Reading a nanobody interface with a Nocardia DUF4351 protein

We begin with this nanobody: QVQLQESGGGLVQPGGSLRLSCAASGFTGDFAMSSWVRQAPGEGREWVSTIIYSGGTKYYADSVEGRFTIARDNVKNTLYLLMDSLKSDDTAVYYCARMRLEGGPSVKTYWGQGTQVTVSS

Its target is a DUF4351 domain-containing protein from Nocardia, possibly just one domain of it: MSTADRLRAEGEARGEMRGRAETVLEQLALRFGPVSVAISGRVRAADIAELRLWTVRVLDSDSLDAVFE

In silico complex, binder last:
């Protein structure tokens, strides 16, 4: 793998994380109302595995806390 | 009571296209947002796309961005997923999830029964 290929893969992963965090935050706000600074910070700091999980959970959870369990 | 029914799945070759539909019935109000989620055999659910009705903002999973388009028809109250350039990794049961506004701070989500998409040569 070239250095350019590695940098491209890293940039794509970071872009996926930012896009997924924004999706989760907007879905949370629609479902549960305005998102606190603490929750926004948690979502923006999450890894991609957490974000992938939470994006689905926002659609189906009954409470904000249930999303993050 | 709200009922959602997906359709449009099927068997397609790699590179092919499909259009999934999710029709709602038993409903007199508005949805706040609608989403597609898929699940391949033996795997967890994977979010695919969401449309936010106020403002019309669309979000896509990186694995489908540029190939899939989420859309809705307000008159028919139908959600679509237009899928192009299909790959074997897209093989899954596709579910629609639609969230309507109810009173109070929480919004109820309704799920369809799913439609199978199979991409194989």
């Amino acid at each position: 793998m070239s250095t350019a290929d590695r940098l491209r893969a890293e940039g794509e992963a970071r872009g996926e994380m930012r896009g997924r965090a924004e999706t989760v935050l907007e879905q949370l706000a629609l479902r549960f109302g305005p998102v606190s600074v603490a929750i926004s910070g948690r979502v923006r700091a999450a890894d991609i595995a957490e974000l992938r999980l939470w994006t689905v959970r926002v659609l189906d959870s009954d409470s904000l806390d249930a999303v993050f369990e | 009571q709200v009922q959602l029914q997906e359709s449009g799945g099927g068997l397609v070759q790699p590179g092919g296209s499909l259009r999934l539909s999710c029709a709602a019935s038993g409903f007199t109000g508005d949805f706040a947002m609608s989403s597609w989620v898929r699940q391949a055999p033996g795997e967890g659910r994977e979010w695919v796309s969401t449309i936010i009705y106020s403002g019309g903002t669309k979000y896509y999973a990186d694995s489908v961005e540029g190939r899939f388009t989420i859309a809705r028809d307000n008159v028919k109250n139908t959600l679509y997923l237009l899928m192009d350039s299909l790959k074997s990794d897209d093989t899954a049961v596709y579910y629609c999830a639609r969230m309507r506004l109810e009173g109070g701070p929480s919004v109820k989500t309704y799920w369809g029964q799913g439609t199978q998409v199979t991409v194989s040569s």

Numbering runs sequentially along each chain, not by an antibody scheme. Every structure here, and every verdict on binding, comes from computation rather than experiment.

The nanobody lies against the target's helices. Its CDR1 loop meets target Q27, L30 and L59, CDR2 reaches the stretch from target E22 to L30, and CDR3 touches target R31 and L59. Framework residues R45, W47 and W111 also take part, with R45 forming a salt bridge to target D60. Throughout, residues belong to the binder unless marked as the target's.

1. Problem: Y59 in CDR2 rests on target E22, T23 and E26, hydrogen-bonding to the last. P105 in CDR3 grazes target R31 and F32. What do Y59G and P105I do together? Solution: Predicted binding is reduced, and we keep the starting design. No reliable pose emerges. Losing the tyrosine's contacts may matter, but the replacements cannot be separated.

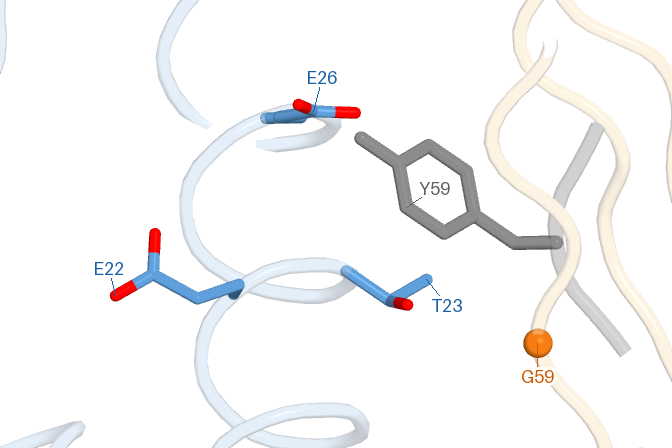
Y59G beside target E22, T23 and E26, with the old side chain gray, the new residue orange and the target's residues blue. In every panel, a dashed line is a polar contact in that particular model; a bond that most other predictions lack is treated as absent in the text.

2. Problem: M33 in CDR1 touches target Q27 and L30, while Y59 bonds to target E26. How does M33F with Y59S fare? Solution: It scores above the start and becomes the best design so far. F33 additionally reaches target R31 and L59, while S59 hydrogen-bonds to target T23, where T50 takes over packing from W47. Hydrogen bonds from T50 to target Q27 and W111 to target D60 disappear. The ring's broader coverage may compensate, though neither replacement is isolated.

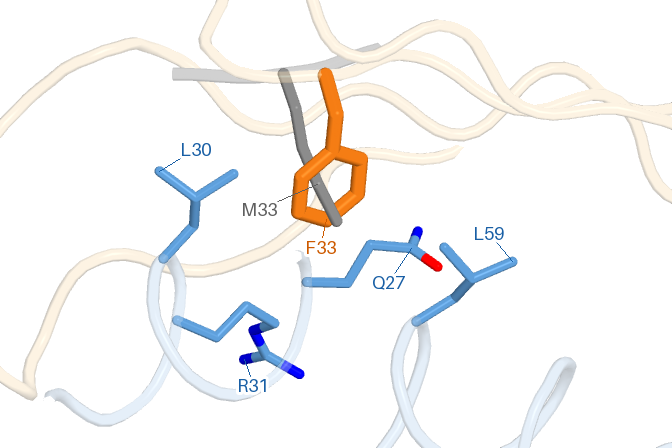
M33F among target Q27, L30, R31 and L59.

3. Problem: F33 now spans target Q27, L30, R31 and L59, and P105 brushes target R31. What about F33L with P105M? Solution: This variant is expected to be a much weaker binder, and its placement is uncertain. Leucine may lack the reach of phenylalanine or methionine, or losing proline may loosen CDR3.

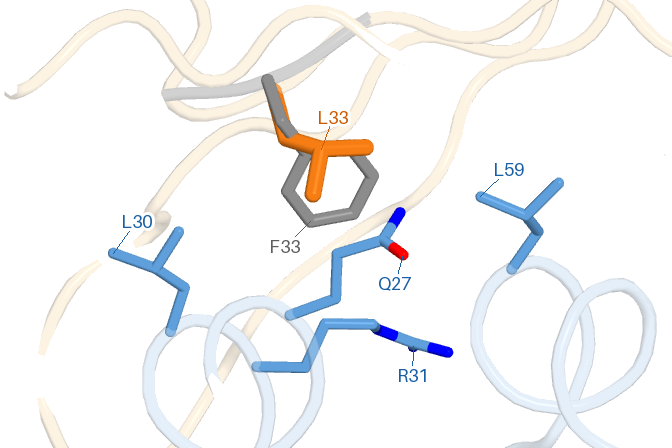
F33L laid onto the earlier pose, near target Q27, L30, R31 and L59.

4. Problem: I52 in CDR2 lies against target E26 and L30. T109 in CDR3 touches target L59 and hydrogen-bonds to its backbone. What follows from I52N and T109W? Solution: The predicted effect is strongly negative. Without a dependable pose, we can only suspect lost hydrophobic packing at 52 or crowding at 109.

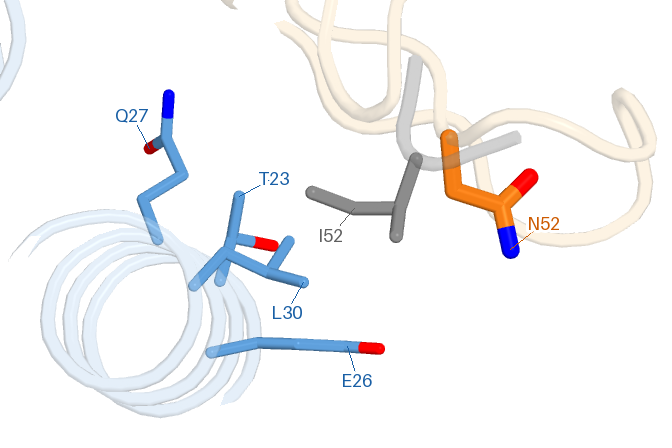
I52N overlaid on the earlier pose, with target T23, E26, Q27 and L30.

5. Problem: T109 both contacts and bonds to target L59. What happens with T109L alone? Solution: The variant is predicted to bind more weakly. L109 touches target R31 and L59, but the hydrogen bond is gone and R45 leaves target V56. Leucine's shape perhaps fits too poorly to repay those losses.

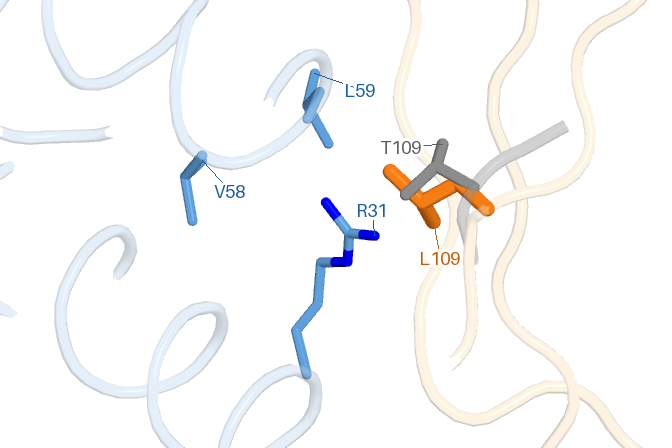
T109L beside target R31, V58 and L59.

6. Problem: S35 in CDR1 sits against target L59. How does the interface respond to S35Y? Solution: Predicted binding is greatly reduced, with no trustworthy pose. An aromatic ring probably needs more room than this site offers.

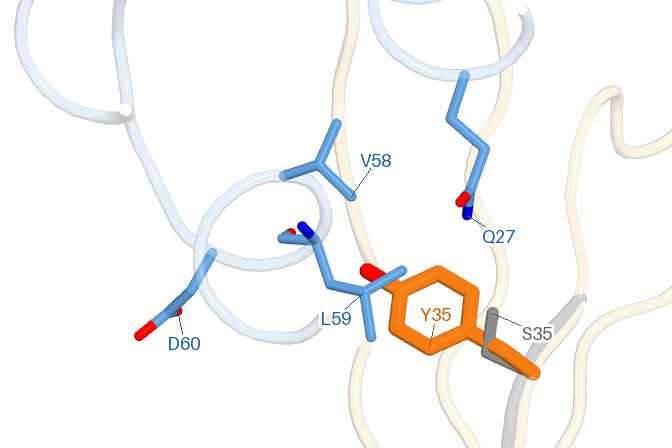
S35Y laid onto the earlier pose, near target Q27, V58, L59 and D60.

7. Problem: Return to T109 and its bond to the backbone of target L59. What does T109I do? Solution: Predicted binding is improved, and we carry it forward. I109 gives up the bond and lies against target R31 and L59. Elsewhere, R45 gains packing with target D60 and A97 with target L59, while S106 forms a backbone-to-backbone hydrogen bond with target L30. Unlike leucine, isoleucine branches at the beta carbon as threonine does, so it may preserve the local shape while adding hydrophobic surface.

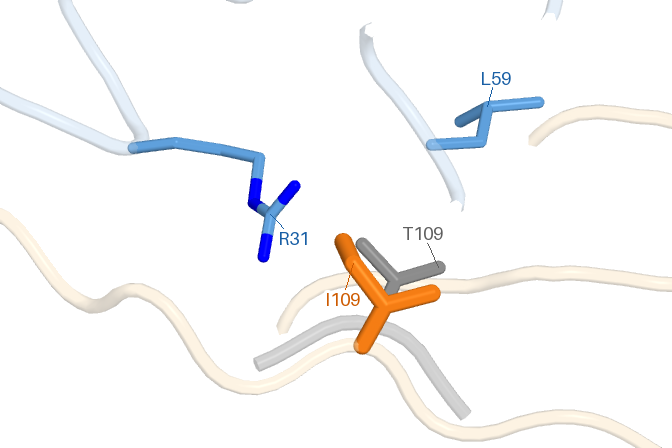
T109I beside target R31 and L59.

8. Problem: A32 in CDR1 skims target L30, S35 meets target L59, and P105 now rests on target F32 and G33. What do you expect of A32L, S35L and P105S? Solution: The variant scores far below the best design so far and cannot be placed reliably. Crowding at 35 or lost proline packing could contribute, but no single cause is established.

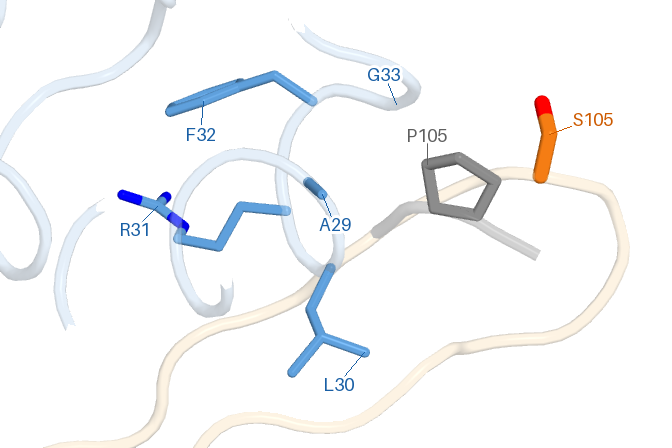
P105S overlaid on the earlier pose, along target A29 through G33.

9. Problem: Methionine is flexible and unbranched. How does S35M do at serine's contact with target L59? Solution: It is predicted to bind much more weakly, and the pose is unresolved. Even a pliable side chain seems too large here.

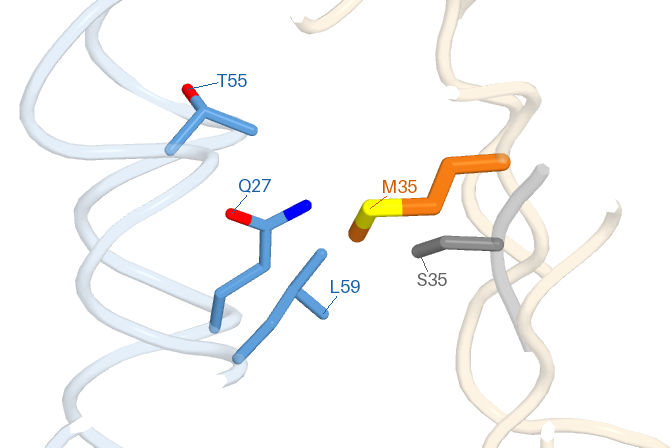
S35M with target Q27, T55 and L59.

10. Problem: F33 contacts both polar and nonpolar neighbors in target Q27, L30, R31 and L59. What is the effect of F33N? Solution: The predicted effect is sharply negative, leaving no convincing pose. A short, polar amide probably cannot cover the target's leucines as the ring does.

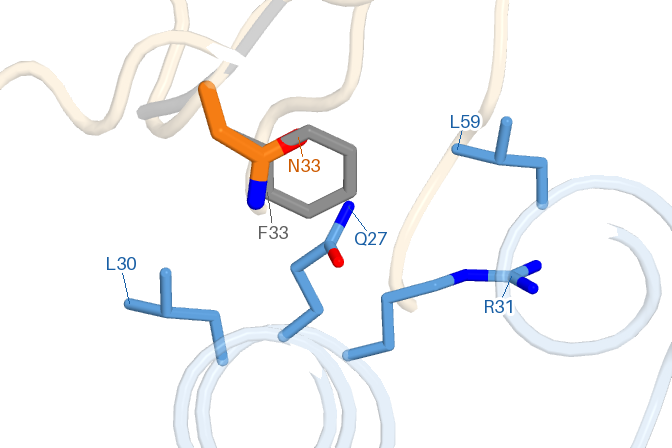
F33N laid onto the earlier pose, among target Q27, L30, R31 and L59.

11. Problem: T50 in CDR2 leans on target T23. Where does T50Y land? Solution: It scores far below the best design so far. No clear pose is available to explain why, although tyrosine may be too bulky to fit against the helix.

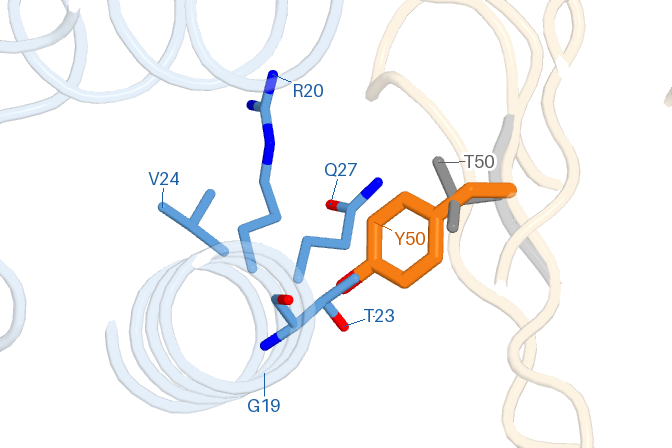
T50Y overlaid on the earlier pose, near target G19, R20, T23, V24 and Q27.

12. Problem: F33 covers its patch around target L30, and S59 now only grazes target T23. V107 in CDR3 touches target F32 and bonds through its backbone to target R31. What about F33M, S59Y and V107S? Solution: Predicted binding is essentially unchanged, so the variant is not adopted. M33 keeps the ring's partners, Y59 touches target T23 and bonds to target E26, and S107 retains the backbone bond but loses the packing. T50 trades target T23 for a bond to target Q27, W47 regains target T23, and A97 leaves target L59. Gains and losses plausibly cancel.

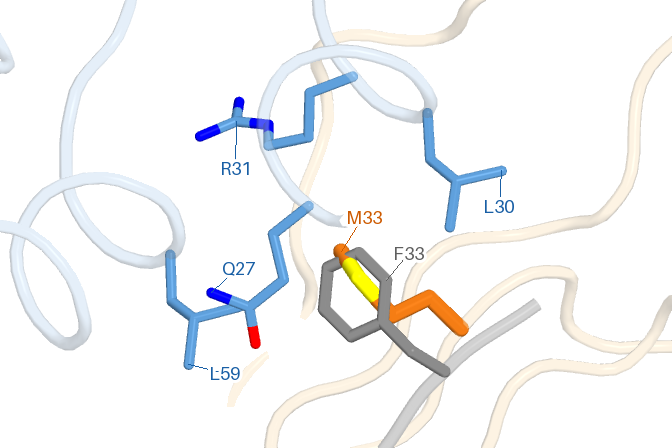
F33M among target Q27, L30, R31 and L59.

13. Problem: A32 lightly touches target L30, S35 meets target L59, and I109 lies on target R31 and L59. How do A32V, S35K and I109V fare? Solution: A far weaker binder is expected, with no settled pose. Burying a long, charged lysine at 35 is a plausible cause, though the valines may contribute.

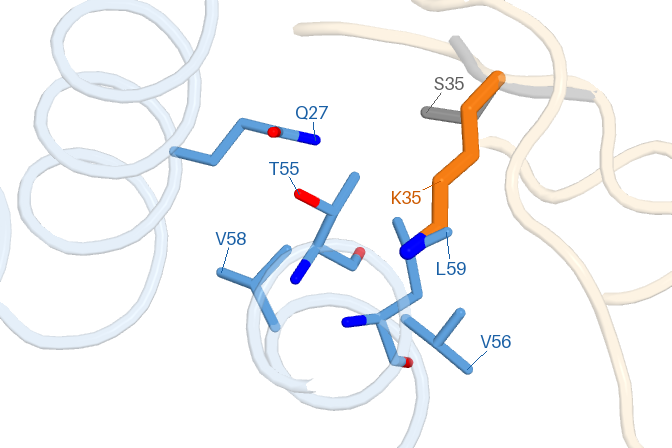
S35K laid onto the earlier pose, near target Q27, T55, V56, V58 and L59.

14. Problem: G55 in CDR2 has no lasting contact, S59 brushes target T23, and M99 in CDR3 meets target L30 and R31. What do G55S, S59R and M99L bring? Solution: The variant is predicted to bind more tightly, and all three are carried forward. S55 grazes target E26, R59 lies along target G19 and T23 and hydrogen-bonds to the latter, and L99 keeps methionine's partners. Arginine's reach may help, but the credit belongs to the set.

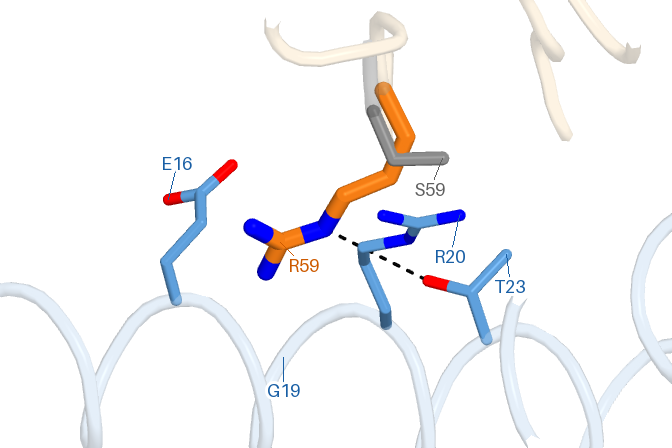
S59R beside target E16, G19, R20 and T23.

15. Problem: I52 rests against the acidic target E26. What happens with I52K? Solution: Predicted binding is greatly reduced. The nanobody adopts a different pose, in which K52 touches target R31 and D60, bonds to the latter's backbone and forms a salt bridge with target D62. It also sits close to the like charge of target R31. The original site may favor hydrophobic packing over charge pairing.

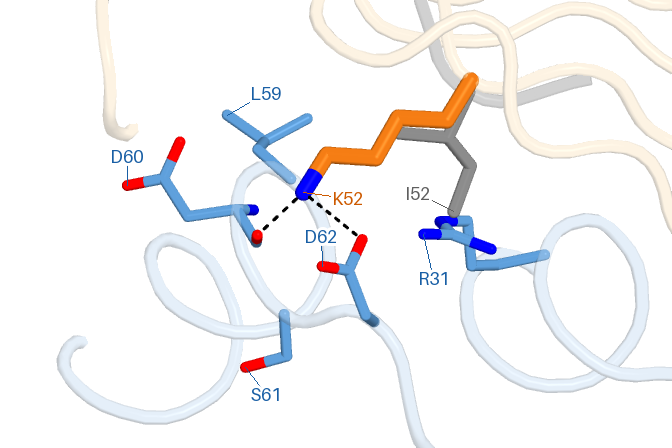
I52K with the old binder laid onto the new pose, near target R31, L59, D60, S61 and D62.

16. Problem: S35 and I109 both touch target L59, and I109 also meets the basic target R31. What do S35D and I109D do? Solution: The predicted effect is strongly negative. D35 hydrogen-bonds to target Q27, D109 makes a salt bridge with target R31, and both still touch target L59. However, F33 loses target R31, and P105 loses target F32 and G33. Burying carboxylates beside a leucine probably costs more than the new bonds return.

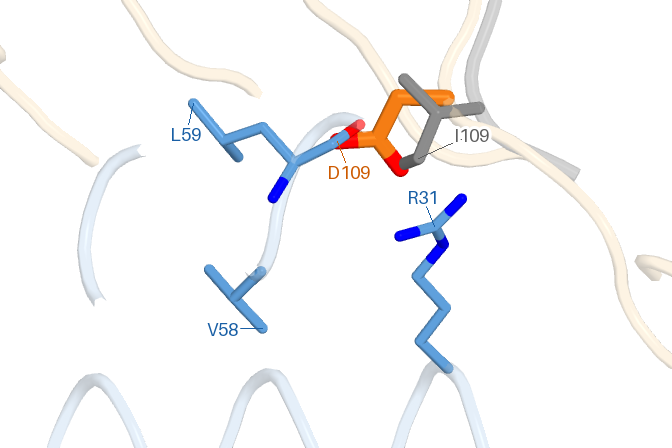
I109D beside target R31, V58 and L59.

The best design overall is variant 14, which carries M33F, G55S, Y59R, M99L and T109I. It scores far above the start and has a confidently predicted interface.

Its sequence is: QVQLQESGGGLVQPGGSLRLSCAASGFTGDFAFSSWVRQAPGEGREWVSTIIYSSGTKRYADSVEGRFTIARDNVKNTLYLLMDSLKSDDTAVYYCARLRLEGGPSVKIYWGQGTQVTVSS

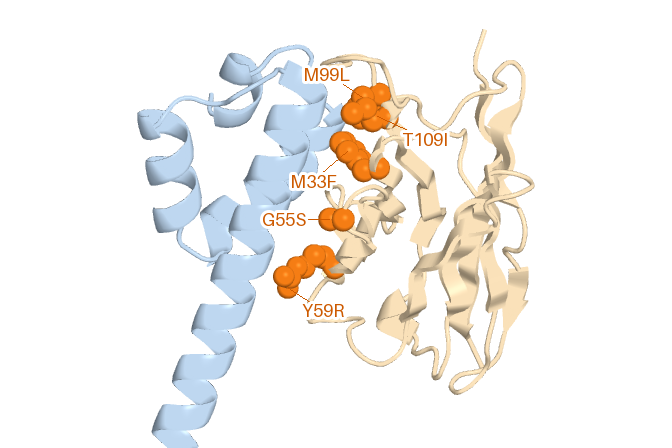
The final complex, with the target pale blue, the binder pale orange and side chains that differ from the start as orange spheres.

What, then, does this target want? The predictions favor hydrophobic cover over target L30, R31 and L59, supplied by F33, L99 and I109. At 33, methionine also serves in one combination, whereas asparagine fares badly. At 109, isoleucine is favored over threonine, and threonine over leucine. Position 59 accommodates several side chains able to hydrogen-bond to the helix around target T23.

Around this core, the favored design keeps I52 against target E26, P105 on target F32 and G33, and backbone bonds from S106 and V107 to target L30 and R31. Framework R45 pairs with target D60, while W47 and W111 supply aromatic packing.

The predictions favor keeping the small serine at 35, and they argue against tyrosine at 50, lysine at 52 and paired aspartates at 35 and 109. Here, a new salt bridge does not appear to make up for disturbed packing.